# Designing a nanobody against a DUF1330 domain-containing protein

Target, a DUF1330 domain-containing protein from Enterobacteriaceae: MLHDKSAYLVGNFTITNPLLMKEYLAQAGPLVQTFGGKMVLSTDALKPLEGSAQAVFIIIQFPDMEKASSFYQSEEYAPVKQLRIEATTGGFLALTDDQSAHN

Starting nanobody, numbered sequentially along the chain: QVKLEESGGGLVQAGGSLRLSCAASGRTFSDYSMGWFRQTPGKERELVAAIARNPDNIHYADSVKGRFTISRDNAKSTVYLQMNSLKPEDTAVYYCAAWSFVRAEYYWGPGTQVTVSS

Here is the predicted structure of the unmutated complex.
Amino acid sequence: MLHDKSAYLVGNFTITNPLLMKEYLAQAGPLVQTFGGKMVLSTDALKPLEGSAQAVFIIIQFPDMEKASSFYQSEEYAPVKQLRIEATTGGFLALTDDQSAHN
Amino acid sequence: QVKLEESGGGLVQAGGSLRLSCAASGRTFSDYSMGWFRQTPGKERELVAAIARNPDNIHYADSVKGRFTISRDNAKSTVYLQMNSLKPEDTAVYYCAAWSFVRAEYYWGPGTQVTVSS
Repeated sequence: MLHDKSAYLVGNFTITNPLLMKEYLAQAGPLVQTFGGKMVLSTDALKPLEGSAQAVFIIIQFPDMEKASSFYQSEEYAPVKQLRIEATTGGFLALTDDQSAHN
Repeated sequence: QVKLEESGGGLVQAGGSLRLSCAASGRTFSDYSMGWFRQTPGKERELVAAIARNPDNIHYADSVKGRFTISRDNAKSTVYLQMNSLKPEDTAVYYCAAWSFVRAEYYWGPGTQVTVSS
């Protein structure tokens, strides 16, 4: 029934300013929901097995890549994004679709 | 409802060492990331070192790398900061912090003074 693949925002980072991170989450949460996203995995206890990784790992699911990209590129998110950048270090932020979703 | 209390601060000569301890009480200690922050008058608190729930995930400020070591002992509900090769610019109030990203919780200790004389 799905005509579009779900998309995922994947984040890995270390928090260097916990209070600013709390401010970020308060502002980012409603915006994520506006674009149809939901947090499907959240941990601050990531255990690296190979390579290097940061302590926090998140996955936010969006209805499709267009919604996920629109969230990240939105004018509303731009100032909110800066809070996260100031509150964190290392790691990555990435978008992908679910290549296994279409049958 | 996590309470944090630092100890081990004091006066030390440049090149010396101190070990800070932070005892936690209240909720389960192993559910939190822990860290040390420091503050000088007129400046905001800055991160010194952080250790995640998985103790392999450690981060240091560039100014302390190679000199300071953070560790945690979940059985004793305690986080430590071993400070070696101390410099006068390390003089600050050192705060222990505990936080949970997933719960959006944060806690601070009252702080302990570290003074490094030349």

All structures and outcomes here are computed predictions, not laboratory measurements.

## 1. S33H+N54V+S100E

In the S33H+N54V+S100E variant, the predicted interaction with the target was greatly weakened. The binder's Asn54, in CDR2, had hydrogen-bonded to the backbone of target Leu46, which a valine side chain cannot do. Both serines had grazed target Asp44, so Glu100 may have brought like charges together. No reliable binding mode emerged to test either idea.

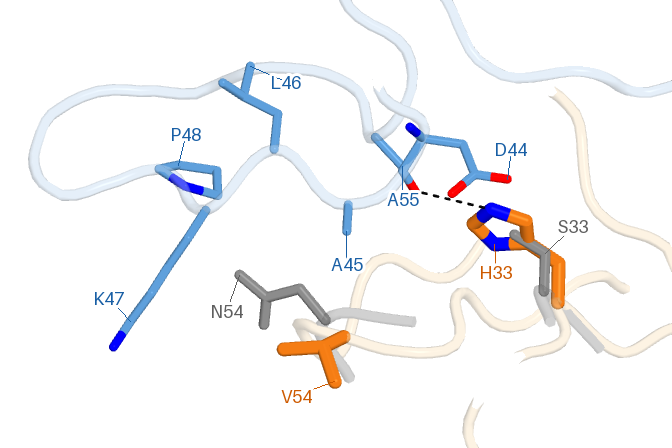
N54V and S33H near target Asp44 to Pro48, with old side chains gray, new ones orange and target residues blue. Here and below, any dashes link polar atoms that lie close in one sampled model; only those that persist from model to model count as bonds in the text.

## 2. N54D+N57G

Mutant N54D+N57G showed diminished predicted binding. Both CDR2 asparagines had hydrogen-bonded to the target's Leu46 backbone. Asp54 only brushed target Lys47 despite the opposite charge, and Gly57 gave up the packing on target Pro48 and Ala55. CDR2 had apparently lost much of its hold on this loop.

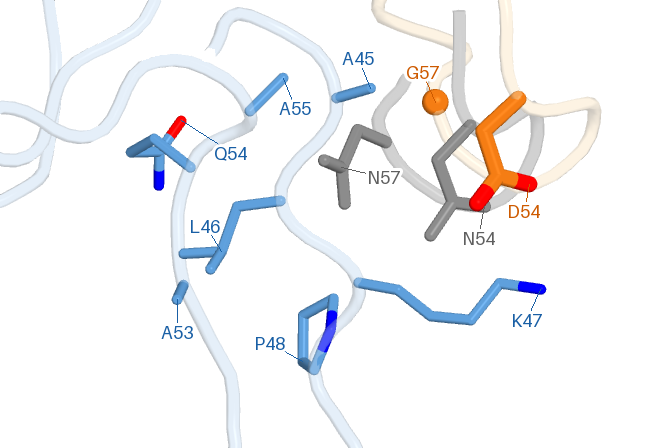
N54D and N57G beside target Leu46, Lys47, Pro48 and Ala55.

## 3. R53Y+F101T

Checked in silico, R53Y+F101T looked like a major downgrade, with no dependable complex predicted. The binder's Arg53, in CDR2, had formed a salt bridge with target Asp44. Phe101, in CDR3, had filled a hydrophobic pocket lined by target Phe13, Ile15, Met21, Leu25, Val56 and Ile58. Tyrosine lacks the charge and threonine the bulk, so either loss could have mattered.

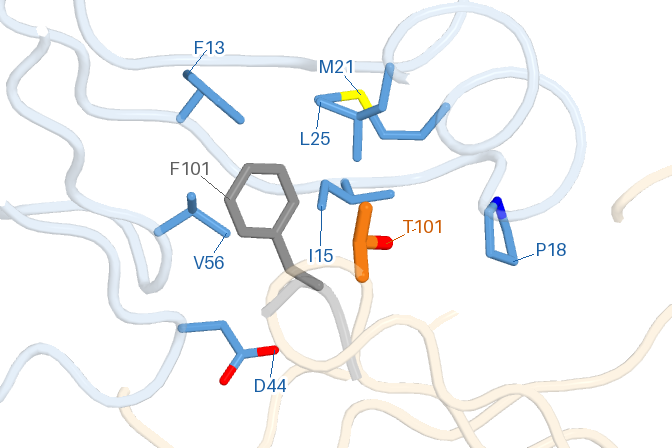
F101T among target Phe13, Ile15, Met21, Leu25 and Val56.

## 4. R53H+F101L

With R53H+F101L, the modelled interaction was much weaker. The binder's Leu101 stayed in the pocket and kept the backbone hydrogen bond to target Asp44, but did not reach target Phe13 or Ile58. His53 touched target Ala45 without a salt bridge, and the binder's Asn54 lost its hydrogen bond. Leucine seemed an incomplete filler, though it may not have been the main cause.

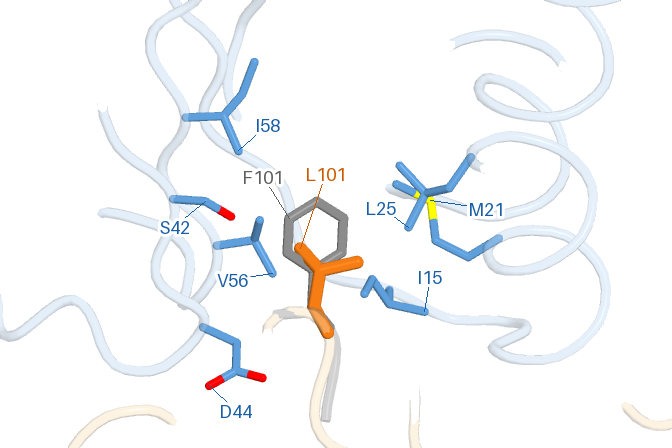
F101L near target Ile15, Met21, Leu25, Val56 and Ile58.

## 5. S33R+N57D

For mutant S33R+N57D, predicted binding fell sharply and no convincing pose remained. Arginine in CDR1 might have paired with target Asp44, but could also have crowded a spot where serine barely made contact. Aspartate at binder position 57 lacked the donor that asparagine had offered the target's Leu46 backbone.

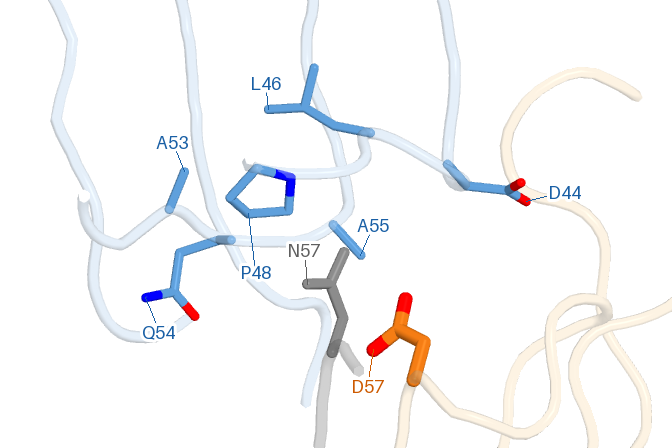
N57D near target Leu46, Pro48 and Ala55.

## 6. N54H+Y106G

In silico, N54H+Y106G looked like an upgrade, and it became the best design so far. The binder's His54 lay against target Lys47 and Pro48, giving up asparagine's hydrogen bond and its contact with target Ala45. In CDR3, Gly106 lost tyrosine's contact with target Lys22.

Elsewhere, the binder's Asp56, Trp99 and Arg53 gained packing on target Pro48, Ile15 and Asp44 respectively, while its His59 left target Thr14. A better overall fit may have outweighed the losses.

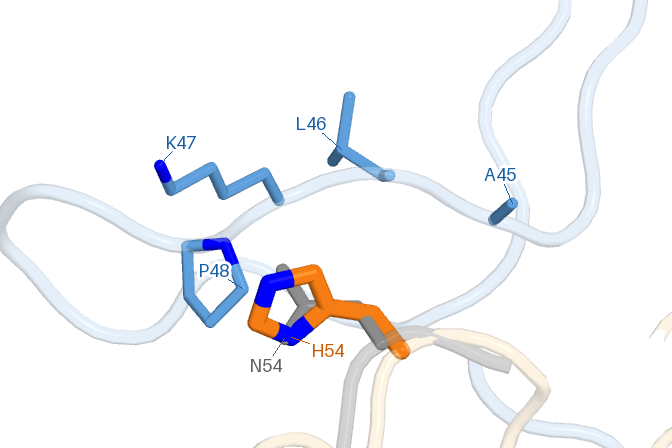
N54H beside target Ala45, Leu46, Lys47 and Pro48.

## 7. V102P+G106V

In the V102P+G106V variant, the predicted interaction was strengthened, and both mutations were carried forward. The binder's Val106 reached Pro18 and Leu19 on a target helix, a nonpolar surface suited to valine. Its Ala104 picked up target Lys22, and His59 returned to target Thr14.

In CDR3, Pro102 kept only target Ser42, losing valine's packing on Thr43 and Asp44 and, having no backbone NH, the hydrogen bond to Asp44. The helix contacts were therefore the likelier benefit.

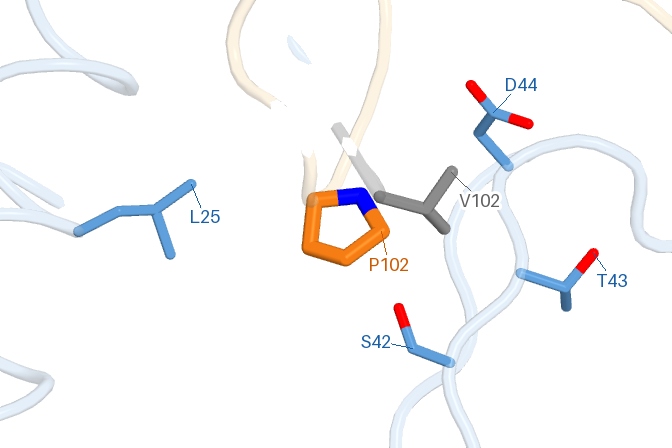
V102P near target Ser42, Thr43 and Asp44.

## 8. A52G+N57H+P102L

Mutant A52G+N57H+P102L had enhanced predicted binding and became the best design so far. The binder's His57 preserved asparagine's hydrogen bond and packing while adding target Gln54. Leu102 restored contact with target Thr43 and Asp44, and Gly52 shed only glancing contacts.

The binder's Val106 also reached target Lys22, although Ala104 and His59 lost their contacts. Broader coverage by the two larger side chains plausibly explained the gain.

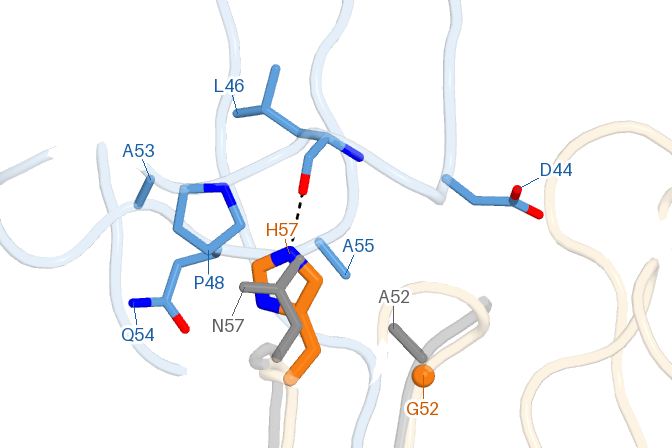
N57H and A52G near target Leu46, Pro48, Gln54 and Ala55.

## 9. W99F+V106A

Modelled in silico, W99F+V106A looked like a downgrade. In CDR3, Phe99 still touched target Ile15 and Pro18 as tryptophan had, but Ala106 held only Pro18, losing Leu19 and Lys22. Thinner packing on the helix probably cost more than a new backbone hydrogen bond from the binder's Leu102 to target Asp44 returned.

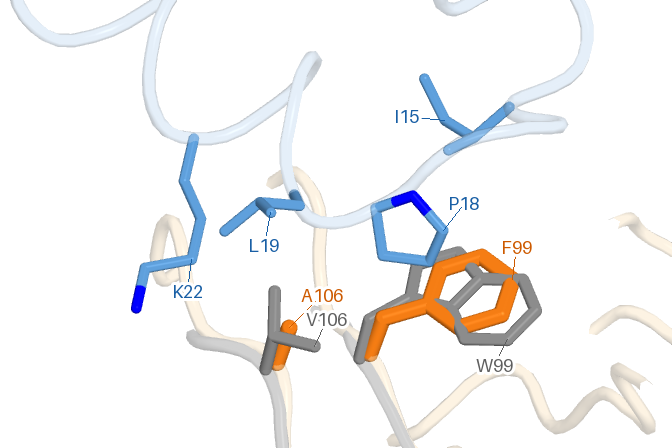
V106A and W99F against target Ile15, Pro18, Leu19 and Lys22.

## 10. H54N+V106D

In the H54N+V106D variant, the computed interaction was severely weakened. This happened even though the binder's Asn54 regained its hydrogen bond to target Leu46 and Asp106 formed a salt bridge with target Lys22.

Both mutated positions lost their packing. The binder's His57, Phe101 and Leu102 also slipped off target Pro48, Met21 and Thr43 respectively, though Phe101 gained Ser42. Exposed polar bonds, which compete with water, seemed a poor trade for close packing.

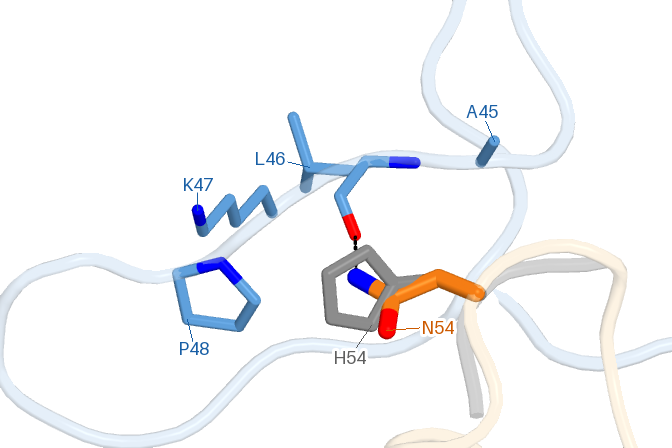
H54N beside target Leu46, Lys47 and Pro48.

## 11. R53P+H54S+F101A

Predicted binding of mutant R53P+H54S+F101A was greatly diminished. The binder's Ala101 kept the backbone hydrogen bond to target Asp44 but left the pocket empty. Pro53 had no salt bridge, Ser54 made no lasting contact, and Leu102 lost target Thr43 and Asp44. With so much removed, no single mutation could be blamed.

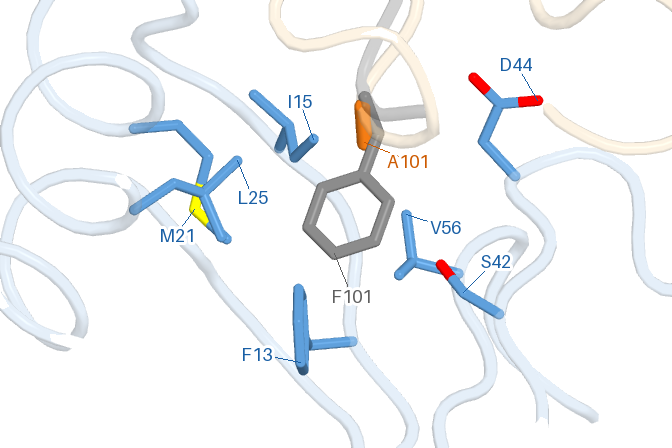
F101A among target Phe13, Ile15, Met21, Leu25, Asp44 and Val56.

## 12. R53S+L102Y

Checked in silico, R53S+L102Y came out as a downgrade. The binder's Ser53 kept target Ala45 but lost the salt bridge. Tyr102 made a backbone hydrogen bond to target Asp44 in place of leucine's packing, and Phe101 lost its packing on Ile15 and Asp44. New contacts from the binder's Ser100 to target Asp44 and Trp99 to target Met21 apparently did not compensate.

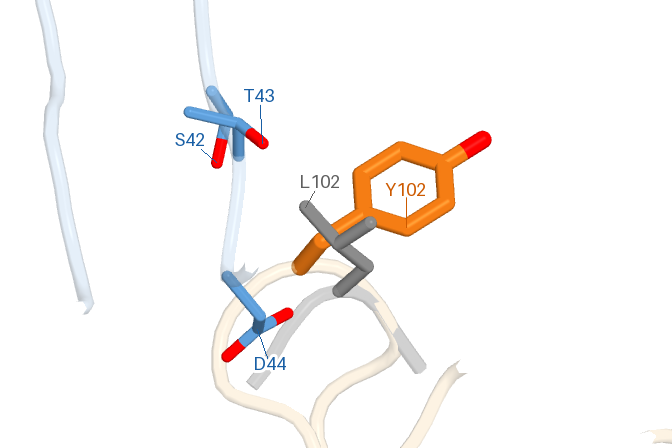
L102Y near target Ser42, Thr43 and Asp44.

## 13. D56F+W99D

With D56F+W99D, the predicted interaction was far weaker. In CDR2, Phe56 added target Lys47 to the existing Pro48 contact, while the binder's His54 lost Lys47. Asp99 no longer reached target Ile15, and the binder's Phe101 lost its backbone hydrogen bond. Putting a small, charged residue where tryptophan had covered a nonpolar patch was the likelier problem.

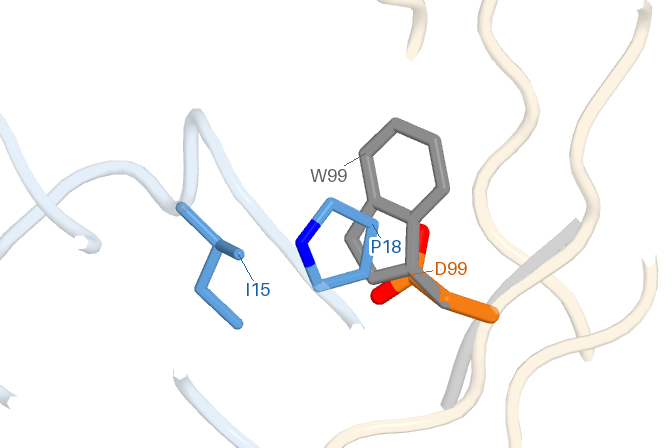
W99D against target Ile15 and Pro18.

## 14. R53P+S100T+L102R

Mutant R53P+S100T+L102R showed a large drop in predicted binding. The binder's Pro53 touched target Asp44 and Ala45 without a salt bridge, and Thr100, like serine, only skimmed Asp44. Arg102 kept target Ser42 and made a backbone hydrogen bond to Asp44, but formed no replacement salt bridge. A positive charge nearby did not seem to substitute for Arg53.

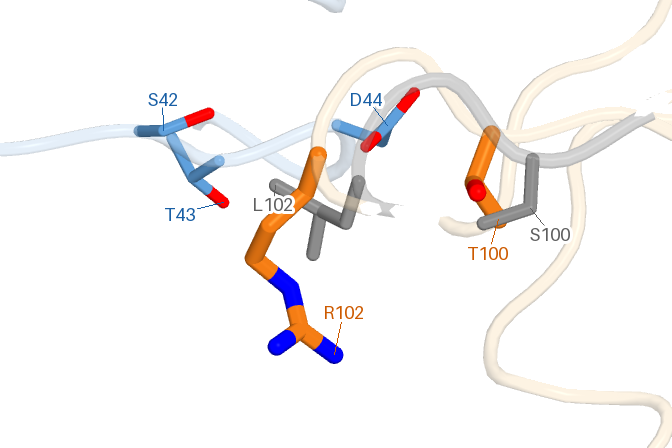
L102R and S100T near target Ser42, Thr43 and Asp44.

## 15. R53S+D56H

In silico, R53S+D56H looked like a step down. The binder's His56 rested on target Pro48 just as aspartate had, whereas Ser53 hardly reached target Asp44 or Ala45. The binder's His54 also lost target Lys47. With position 56 little changed in its contacts, the missing salt bridge was the most plausible cause.

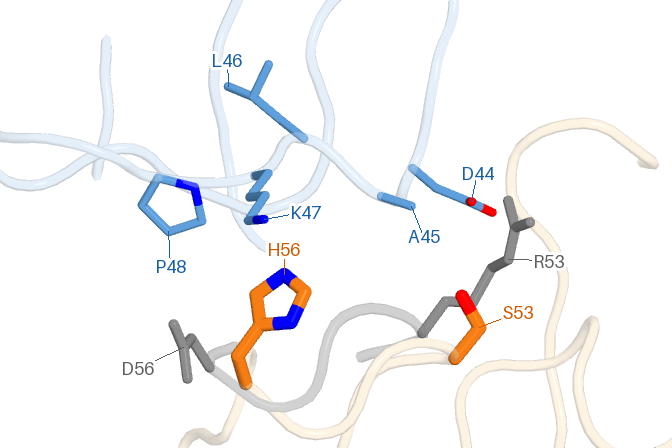
R53S and D56H along target Asp44 to Pro48.

## 16. R53E+V106A

In the R53E+V106A variant, the modelled interaction was weakened. The binder's Glu53 put a negative charge beside target Asp44, presumably turning attraction into repulsion, and Ala106 lost target Leu19. Its Phe101 and Leu102 also shed some packing. Gains elsewhere, including a hydrogen bond from the binder's Ser100 to target Asp44, were apparently not enough.

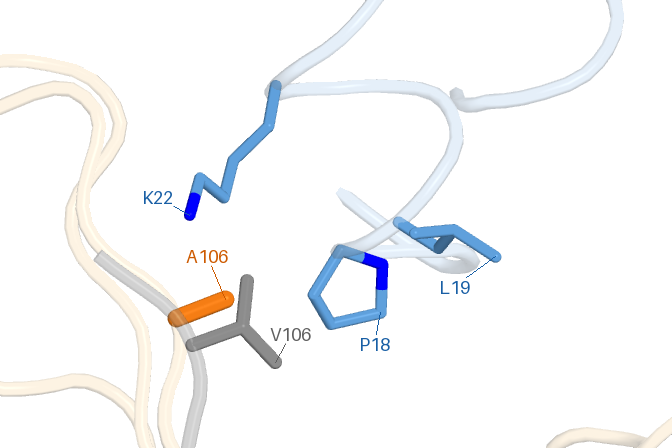
V106A against target Pro18, Leu19 and Lys22.

## What the predictions favored

The best design overall was variant 8, carrying A52G+N54H+N57H+V102L+Y106V relative to the start. It had a confidently modelled interface and far better predicted binding than the starting nanobody.

Final sequence: QVKLEESGGGLVQAGGSLRLSCAASGRTFSDYSMGWFRQTPGKERELVAAIGRHPDHIHYADSVKGRFTISRDNAKSTVYLQMNSLKPEDTAVYYCAAWSFLRAEVYWGPGTQVTVSS

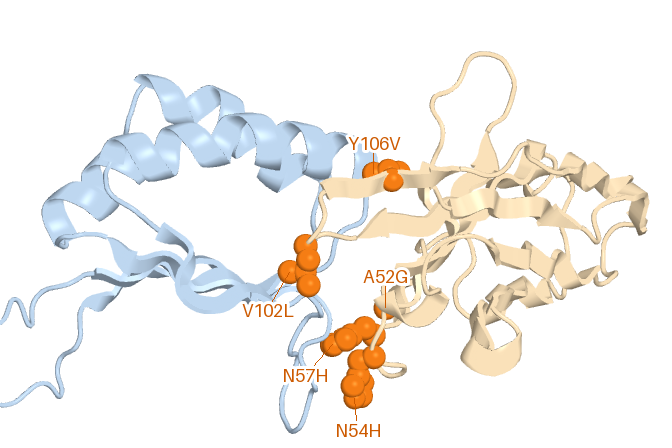
The final complex, with the target pale blue, the binder pale orange and side chains that differ from the start as orange spheres.

Mutations always came in groups, so each position's role is an inference. The predictions favored a large aromatic at binder position 101 to fill the target's hydrophobic pocket, and arginine at 53 to pair with target Asp44. Every variant replacing either fared worse.

Around these, they favored histidines at binder positions 54 and 57 on the target loop around Pro48, with 57 still hydrogen-bonding to the Leu46 backbone. Leucine at 102 suited target Ser42 to Asp44. Tryptophan at 99 and valine at 106 covered the surface around target Ile15, Pro18 and Leu19, supported by the binder's framework residues Phe37, Leu47 and Trp108.

The predictions argued against shrinking binder residue 101, removing or reversing the charge at 53, placing aspartate at 99 or 106, and trading close packing for exposed polar bonds.